The starting design was an 83-residue helical minibinder against TraG, an IncQ plasmid conjugative transfer protein from Vibrio, and it had no reliably predicted position on that target. All structures and effects on binding described here were computed, and none was measured.

Target sequence, possibly one domain of the protein: MKIFTLSFLLLTISFIQGCGEEEVKTVEWYKNHQTERIDLLKLCKNDINKAKTPNCINASNAQSKINLENMLHGDGISIK

Starting binder: SDADLVIKIVETLQKLARNEPEDTEDNRMFLALLARLKTLAQKRDLKGVAALLDKYKDSFEDPQKRSQLSKMHDRVRKLIASQ

Modelled complex:
């Protein structure tokens, strides 16, 4: 069996894993996409390794910016 | 309490500033100011918080930092006035 056949299999696996699964969304994107933000933050809260990913950090920052604006304008839910 | 609200505002700003990817002098000054504001709020010294904000709110290059500090100053002054 030639080693080139194994190399092609490994390359195809790499392409499948790399395509679109972990697109990094910005802080501003998560500010404007509430459902995706909330759903991701539930996962971030339950998995320390996921919490360190760029998407979790960006979603967390988006939520913090929203909370800050609410507290500054008197609409803050977290004052209770 | 009003002081607890101010502490939460400062802690949220600290989190955002610590997550900034650039280590700038502006950001270091901002974090230093926030630490002083938190100490005053923990002592329940809202007049001290307002005075410190009034002194430094316009001292930052980042317009977002200036806006955040100005809005906090306005909120704290309203809290003081309602006592």
């Amino acid at each position: 069996m030639k080693i080139f056949t194994l190399s092609f299999l490994l390359l195809t696996i790499s392409f499948i894993q790399g395509c679109g699964e972990e697109e990094v969304k910005t802080v501003e994107w998560y500010k404007n996409h509430q459902t995706e933000r909330i759903d991701l933050l539930k996962l971030c809260k339950n998995d320390i390794n996921k919490a360190k990913t760029p998407n979790c950090i960006n979603a967390s920052n988006a939520q913090s910016k929203i909370n800050l604006e609410n507290m500054l304008h008197g609409d803050g839910i977290s004052i209770k | 309490s009003d002081a607890d609200l101010v502490i939460k505002i400062v802690e949220t700003l600290q989190k955002l500033a610590r997550n900034e990817p650039e280590d700038t002098e502006d950001n270091r000054m901002f974090l230093a100011l926030l630490a002083r504001l938190k100490t005053l709020a923990q002592k329940r010294d809202l007049k001290g918080v307002a005075a410190l904000l009034d002194k430094y709110k316009d001292s930052f290059e980042d317009p977002q930092k200036r806006s955040q500090l100005s809005k906090m100053h306005d909120r704290v002054r309203k809290l003081i006035a309602s006592q």

Each variant was made from the incumbent, the best design up to that point, and compared with it. All substitutions were in the binder.

## Positions 64 and 72

Predicted binding improved greatly after Q to E at position 64 and M to F at position 72, both in helix 4. The binder now took a defined pose, with E64 forming a salt bridge to target K65 and F72 resting against target L72. A complementary charge and a larger nonpolar surface were both plausible causes, but their effects were not separated. This variant became the incumbent.

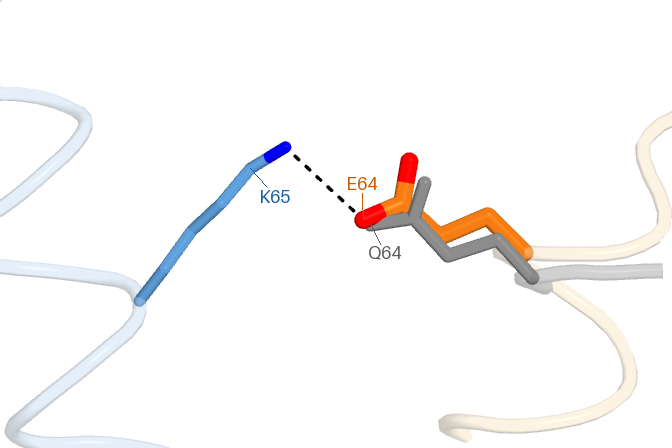
Q to E at position 64 beside target K65, with the old side chain gray, the new one orange and the target blue. Throughout, dashed lines are the polar contacts of just the one model drawn; the text goes by what most predictions agree on, which may be fewer bonds.

## Positions 8 and 16

With K to I at position 8 and L to D at position 16, modelled binding worsened sharply. In the incumbent's helix 1, K8 lay against target M71, and L16 against target N61, S64 and K65. The variant could not be placed reliably. Burying a carboxylate where leucine had packed was a likely cost, though I8 may have contributed.

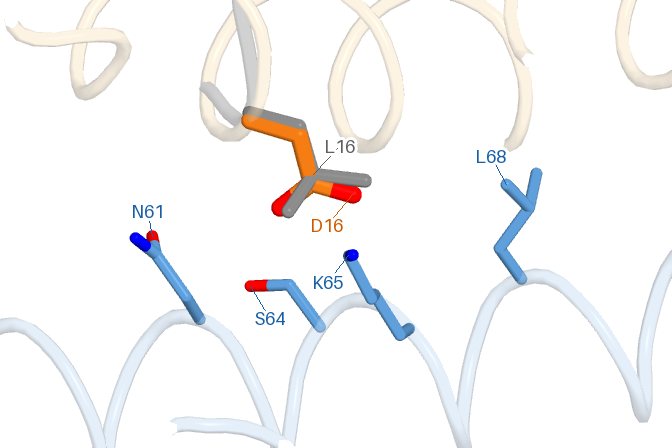
L to D at position 16, overlaid on the incumbent's pose, with target N61, S64, K65 and L68.

## Positions 72 and 75

The computed verdict on F to Y at position 72 and R to Y at position 75 was a large loss. Both original side chains had touched target L72, and R75 had also hydrogen-bonded to the backbone of target M71. No dependable pose remained. The tyrosines may have fitted poorly around target L72, one adding a hydroxyl and the other replacing a flexible chain with a rigid ring.

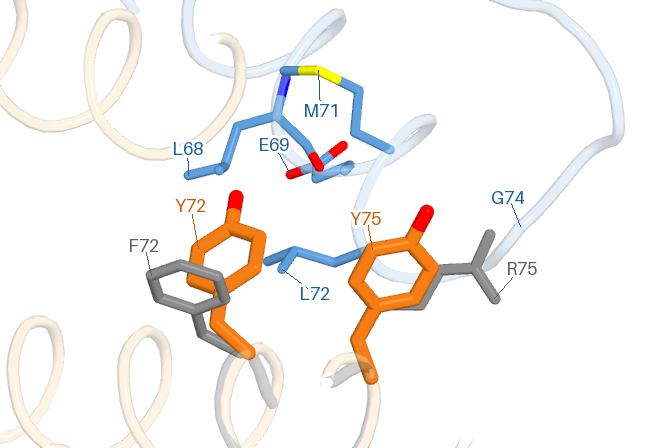
F to Y at position 72 and R to Y at position 75, overlaid on the incumbent's pose, near target M71 and L72.

## Positions 8 and 25

In silico, K to M at position 8 with E to P at position 25 raised affinity. M8 kept the contact that lysine had made with target M71, and an uncharged, flexible side chain plausibly suited that nonpolar partner better. Position 25, in helix 2, made no consistent target contact before or after, although proline could have acted through the fold. Both substitutions were carried forward.

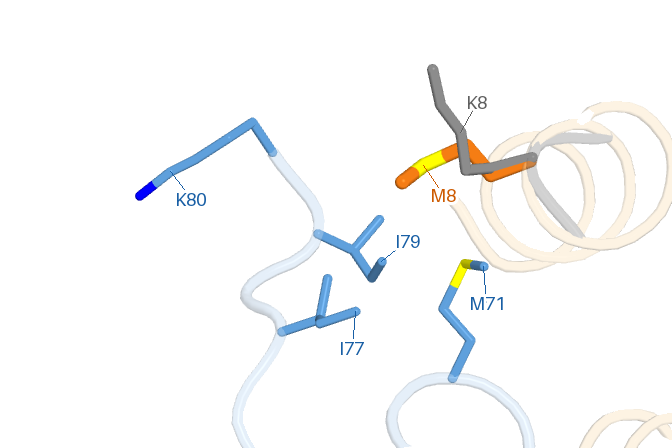
K to M at position 8, with target M71, I77, I79 and K80.

## Positions 5 and 71

For the variant with L to Y at position 5 and K to L at position 71, predicted binding deteriorated severely. L5 had contacted target M71 and I79, while K71 had lain along target L72. The variant lacked a settled pose. Tyrosine may have been too bulky, or branched leucine unable to follow the path of lysine's long chain.

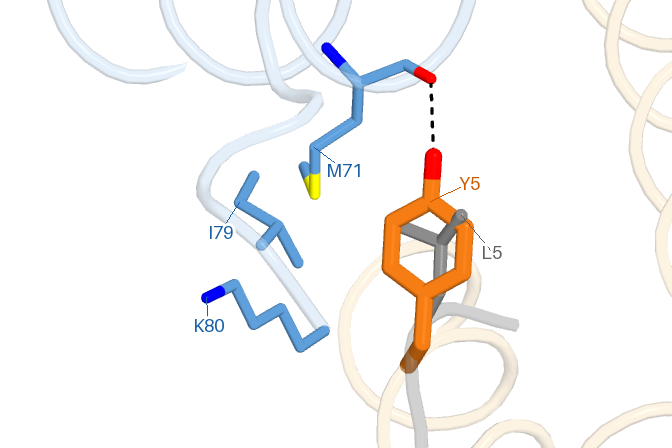
L to Y at position 5, with target M71, I79 and K80.

## Positions 15 and 16

Computed against the incumbent, K to T at position 15 with L to Y at position 16 was strongly negative for binding. K15 had hydrogen-bonded to target S60, next to the patch covered by L16, and the new binder's placement was uncertain. Threonine probably lacked the reach for that bond, and tyrosine may have crowded target N61, S64 and K65.

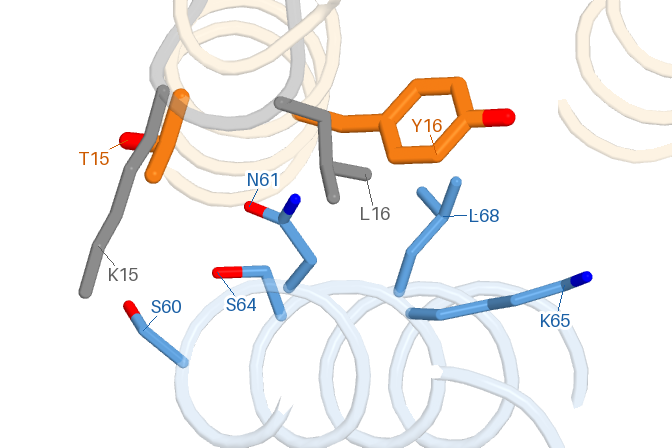
K to T at position 15 and L to Y at position 16, with target S60, N61, S64 and K65.

## Positions 15 and 75

Predicted binding was reduced after K to Q at position 15 and R to K at position 75. Q15 only grazed target S60 and S64, losing the hydrogen bond to S60. K75 still met target L72 but lacked arginine's bond to the backbone of target M71. Either missing bond might have mattered, and this variant alone could not distinguish them.

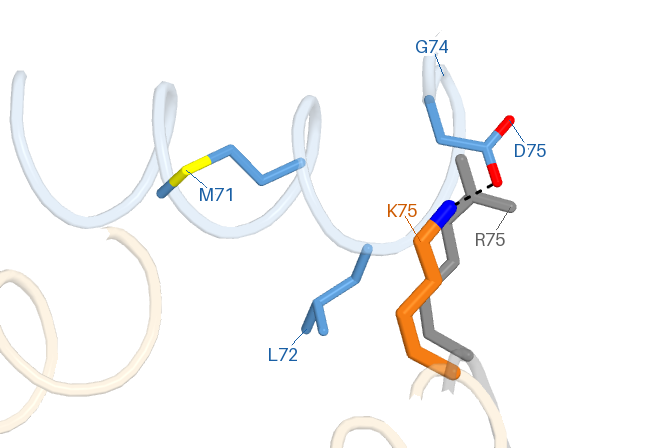
R to K at position 75, with target M71, L72, G74 and D75.

## Positions 4 and 78

With D to Y at position 4 and K to R at position 78, modelled binding improved. Neither original residue had held a lasting target contact, and Y4 made none either. R78, in helix 4, gained a hydrogen bond to the backbone of target L72. Arginine's reach and multiple donors offered a likely explanation, though an indirect effect of Y4 remained possible. Both substitutions entered the incumbent.

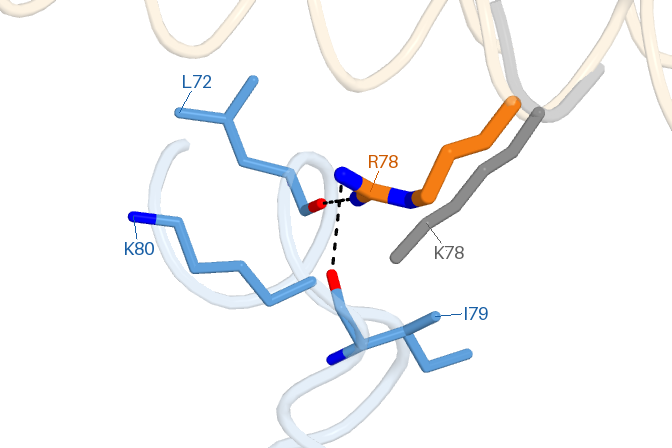
K to R at position 78, with target L72, I79 and K80.

## Positions 8 and 75

The computed verdict on M to I at position 8 and R to Y at position 75 was a heavy loss. The incumbent had engaged target M71 through both M8's packing and R75's hydrogen bond to its backbone, whereas the variant had no trustworthy pose. Each substitution had already appeared in a losing pair, which cast suspicion on both without isolating either.

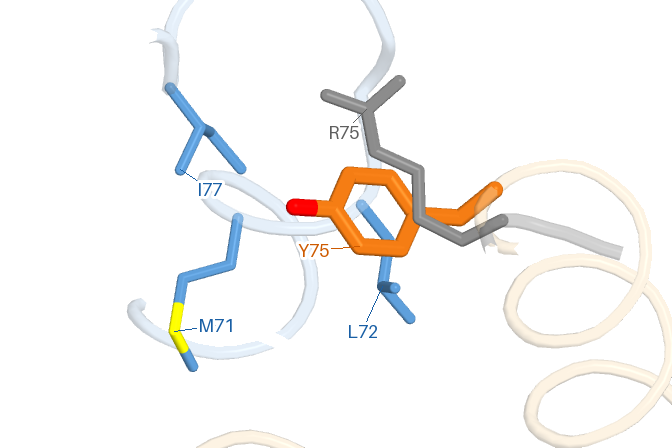
R to Y at position 75, with target M71, L72 and I77.

## Positions 12 and 15

In silico, T to Y at position 12 with K to S at position 15 lowered affinity greatly. T12 had nestled among target S64, L68 and M71, while K15 in this incumbent only brushed target S64. The pose became uncertain, more plausibly because tyrosine overfilled threonine's space than because of the change at position 15.

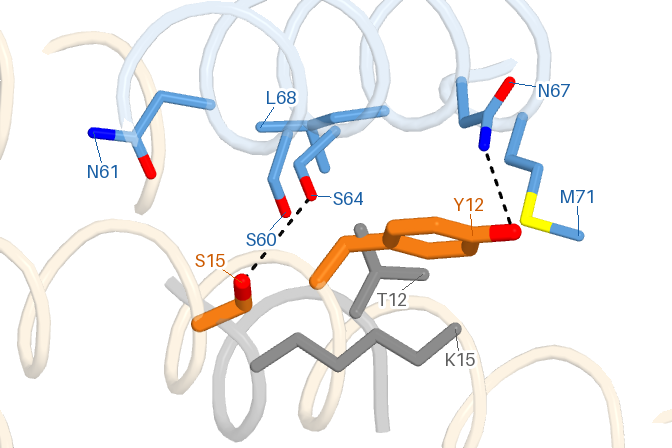
T to Y at position 12 and K to S at position 15, with target S60, S64, L68 and M71.

## Positions 72 and 75 again

For the variant with F to K at position 72 and R to F at position 75, predicted binding deteriorated sharply. F72 by then touched target L72 only lightly, but R75 still lay against it and bonded to the backbone of target M71. The variant could not be positioned with confidence. Phenylalanine's side chain could donate no hydrogen bond, and K72 may have brought charge into nonpolar surroundings.

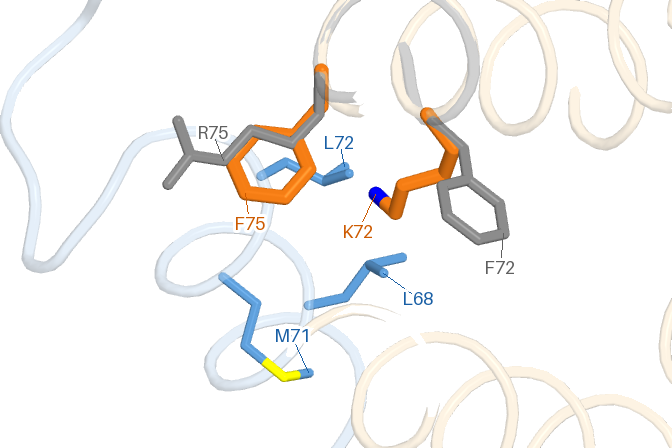
F to K at position 72 and R to F at position 75, overlaid on the incumbent's pose, with target L68, M71 and L72.

## Positions 16 and 68

Computed against the incumbent, L to I at position 16 with Q to S at position 68 was strongly negative for binding. I16 kept leucine's contacts with target S64 and K65 but lost target N61. Binder Q68 had leaned on target L68, whereas the shorter serine only skimmed target L68 and L72. Packing thus thinned on both helices, suggesting that side-chain shape and length mattered even when polarity was conserved.

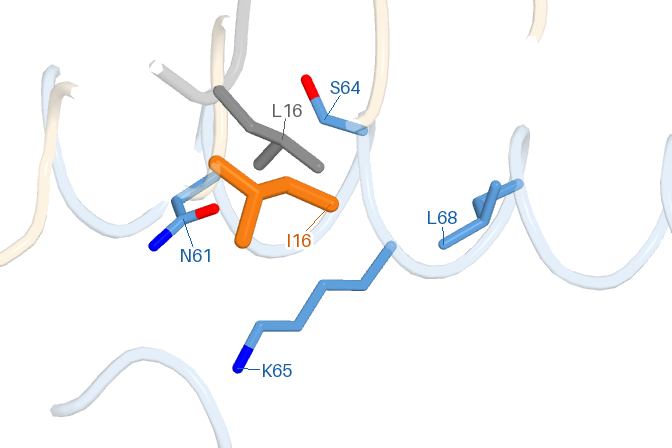
L to I at position 16, with target N61, S64, K65 and L68.

## Positions 8 and 9

Predicted binding was greatly reduced after M to I at position 8 and I to L at position 9. Both original residues had pressed against target M71, with I9 also reaching target L72. No reliable pose emerged. Because both replacements were nonpolar, altered branching around target M71 was a likelier cause than lost hydrophobicity.

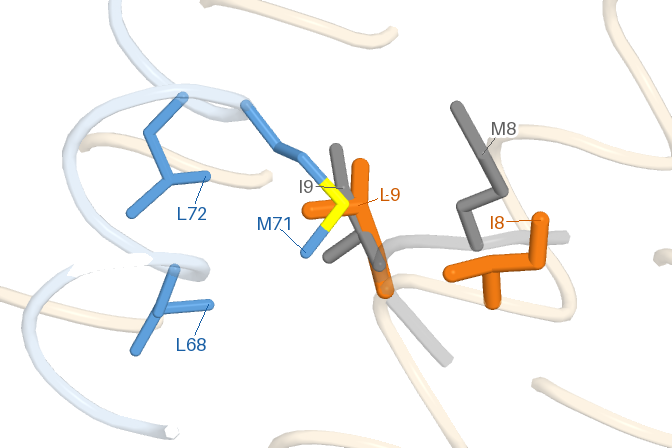
M to I at position 8 and I to L at position 9, with target L68, M71 and L72.

## Positions 9 and 16

With I to S at position 9 and L to F at position 16, modelled binding worsened severely, and the binder had no clear placement. Small, polar serine was unlikely to cover target M71 and L72 as I9 had. Phenylalanine may also have been too large for leucine's place against target N61, S64 and K65.

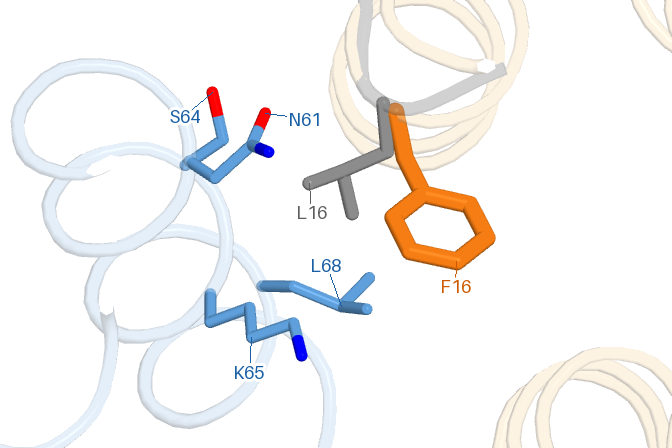
L to F at position 16, overlaid on the incumbent's pose, with target N61, S64, K65 and L68.

## Positions 19 and 78

The computed verdict on N to Y at position 19 and R to F at position 78 was a large loss. Y19 preserved asparagine's packing against target I57 and N61 but not its hydrogen bond to N61. F78 lost the bond to the backbone of target L72 and made no stable contact. Binder K15 gained hydrogen bonds to target N61 and S64, which apparently did not compensate.

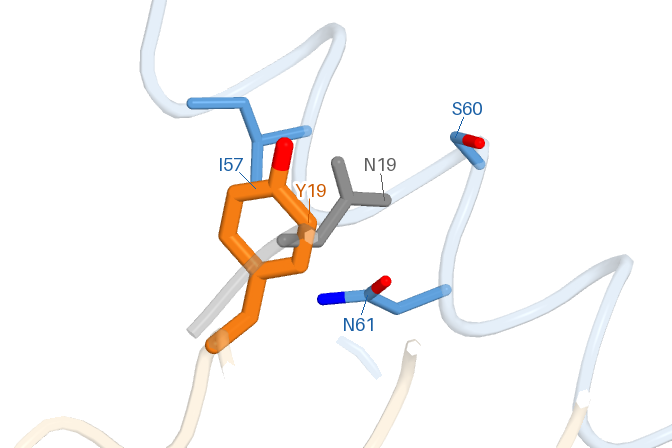
N to Y at position 19, with target I57, S60 and N61.

## Positions 29 and 75

In silico, M to Q at position 29 with R to K at position 75 raised affinity. Position 29, in helix 2, had no persistent target contact in either form, and K75 stayed against target L72 while giving up the bond to target M71. The contacts did not explain the gain. It did suggest that this bond was dispensable, and that the earlier loss with K75 owed more to Q15, although the backgrounds differed. Both substitutions were kept.

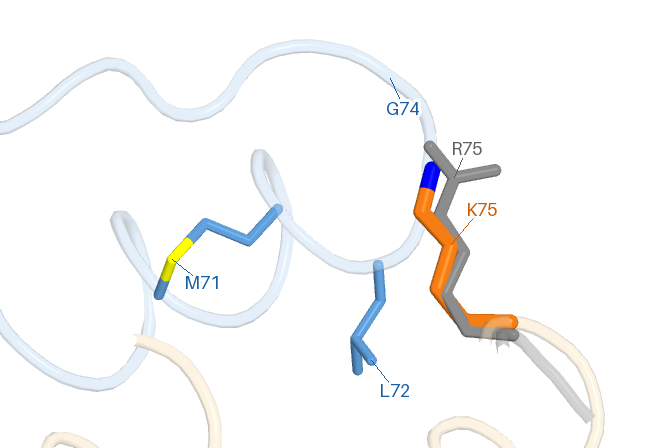
R to K at position 75, with target M71, L72 and G74.

## The resulting design

That last variant was the best overall, with a confidently modelled interface and far better predicted binding than the start. It carried Y4, M8, P25, Q29, E64, F72, K75 and R78.

Final binder: SDAYLVIMIVETLQKLARNEPEDTPDNRQFLALLARLKTLAQKRDLKGVAALLDKYKDSFEDPEKRSQLSKFHDKVRRLIASQ

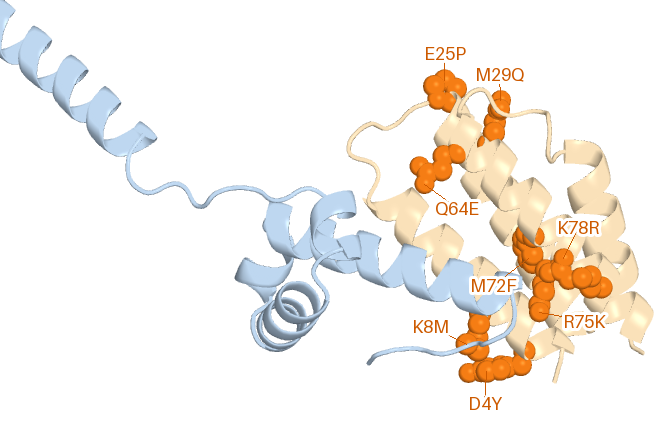
The whole final complex, with the target pale blue, the binder pale orange and side chains that differ from the start as orange spheres.

## What the predictions favored

The predictions favored binder helices 1 and 4 lying against the target's helical surface from I57 to L72. On helix 1, nonpolar L5, M8, I9 and L13, with compact T12, covered target L68, M71 and L72. Leucine at position 16 suited target N61, S64 and K65, and every variant replacing it fared far worse. N19 supplied a small amide that hydrogen-bonded to target N61.

On helix 4, the preferred set was an acid at position 64 for target K65, glutamine's length at position 68 for target L68, long flexible chains at positions 71 and 75 alongside target L72, and arginine at position 78 for that residue's backbone. Phenylalanine remained the supported choice at position 72, although its direct contact faded.

The predictions disfavored aromatic rings at positions 5, 12, 16, 19, 75 and 78, altered branching at positions 8, 9 and 16, and shorter side chains at positions 15 and 68. Since all substitutions came in pairs, each single-position preference remained an inference.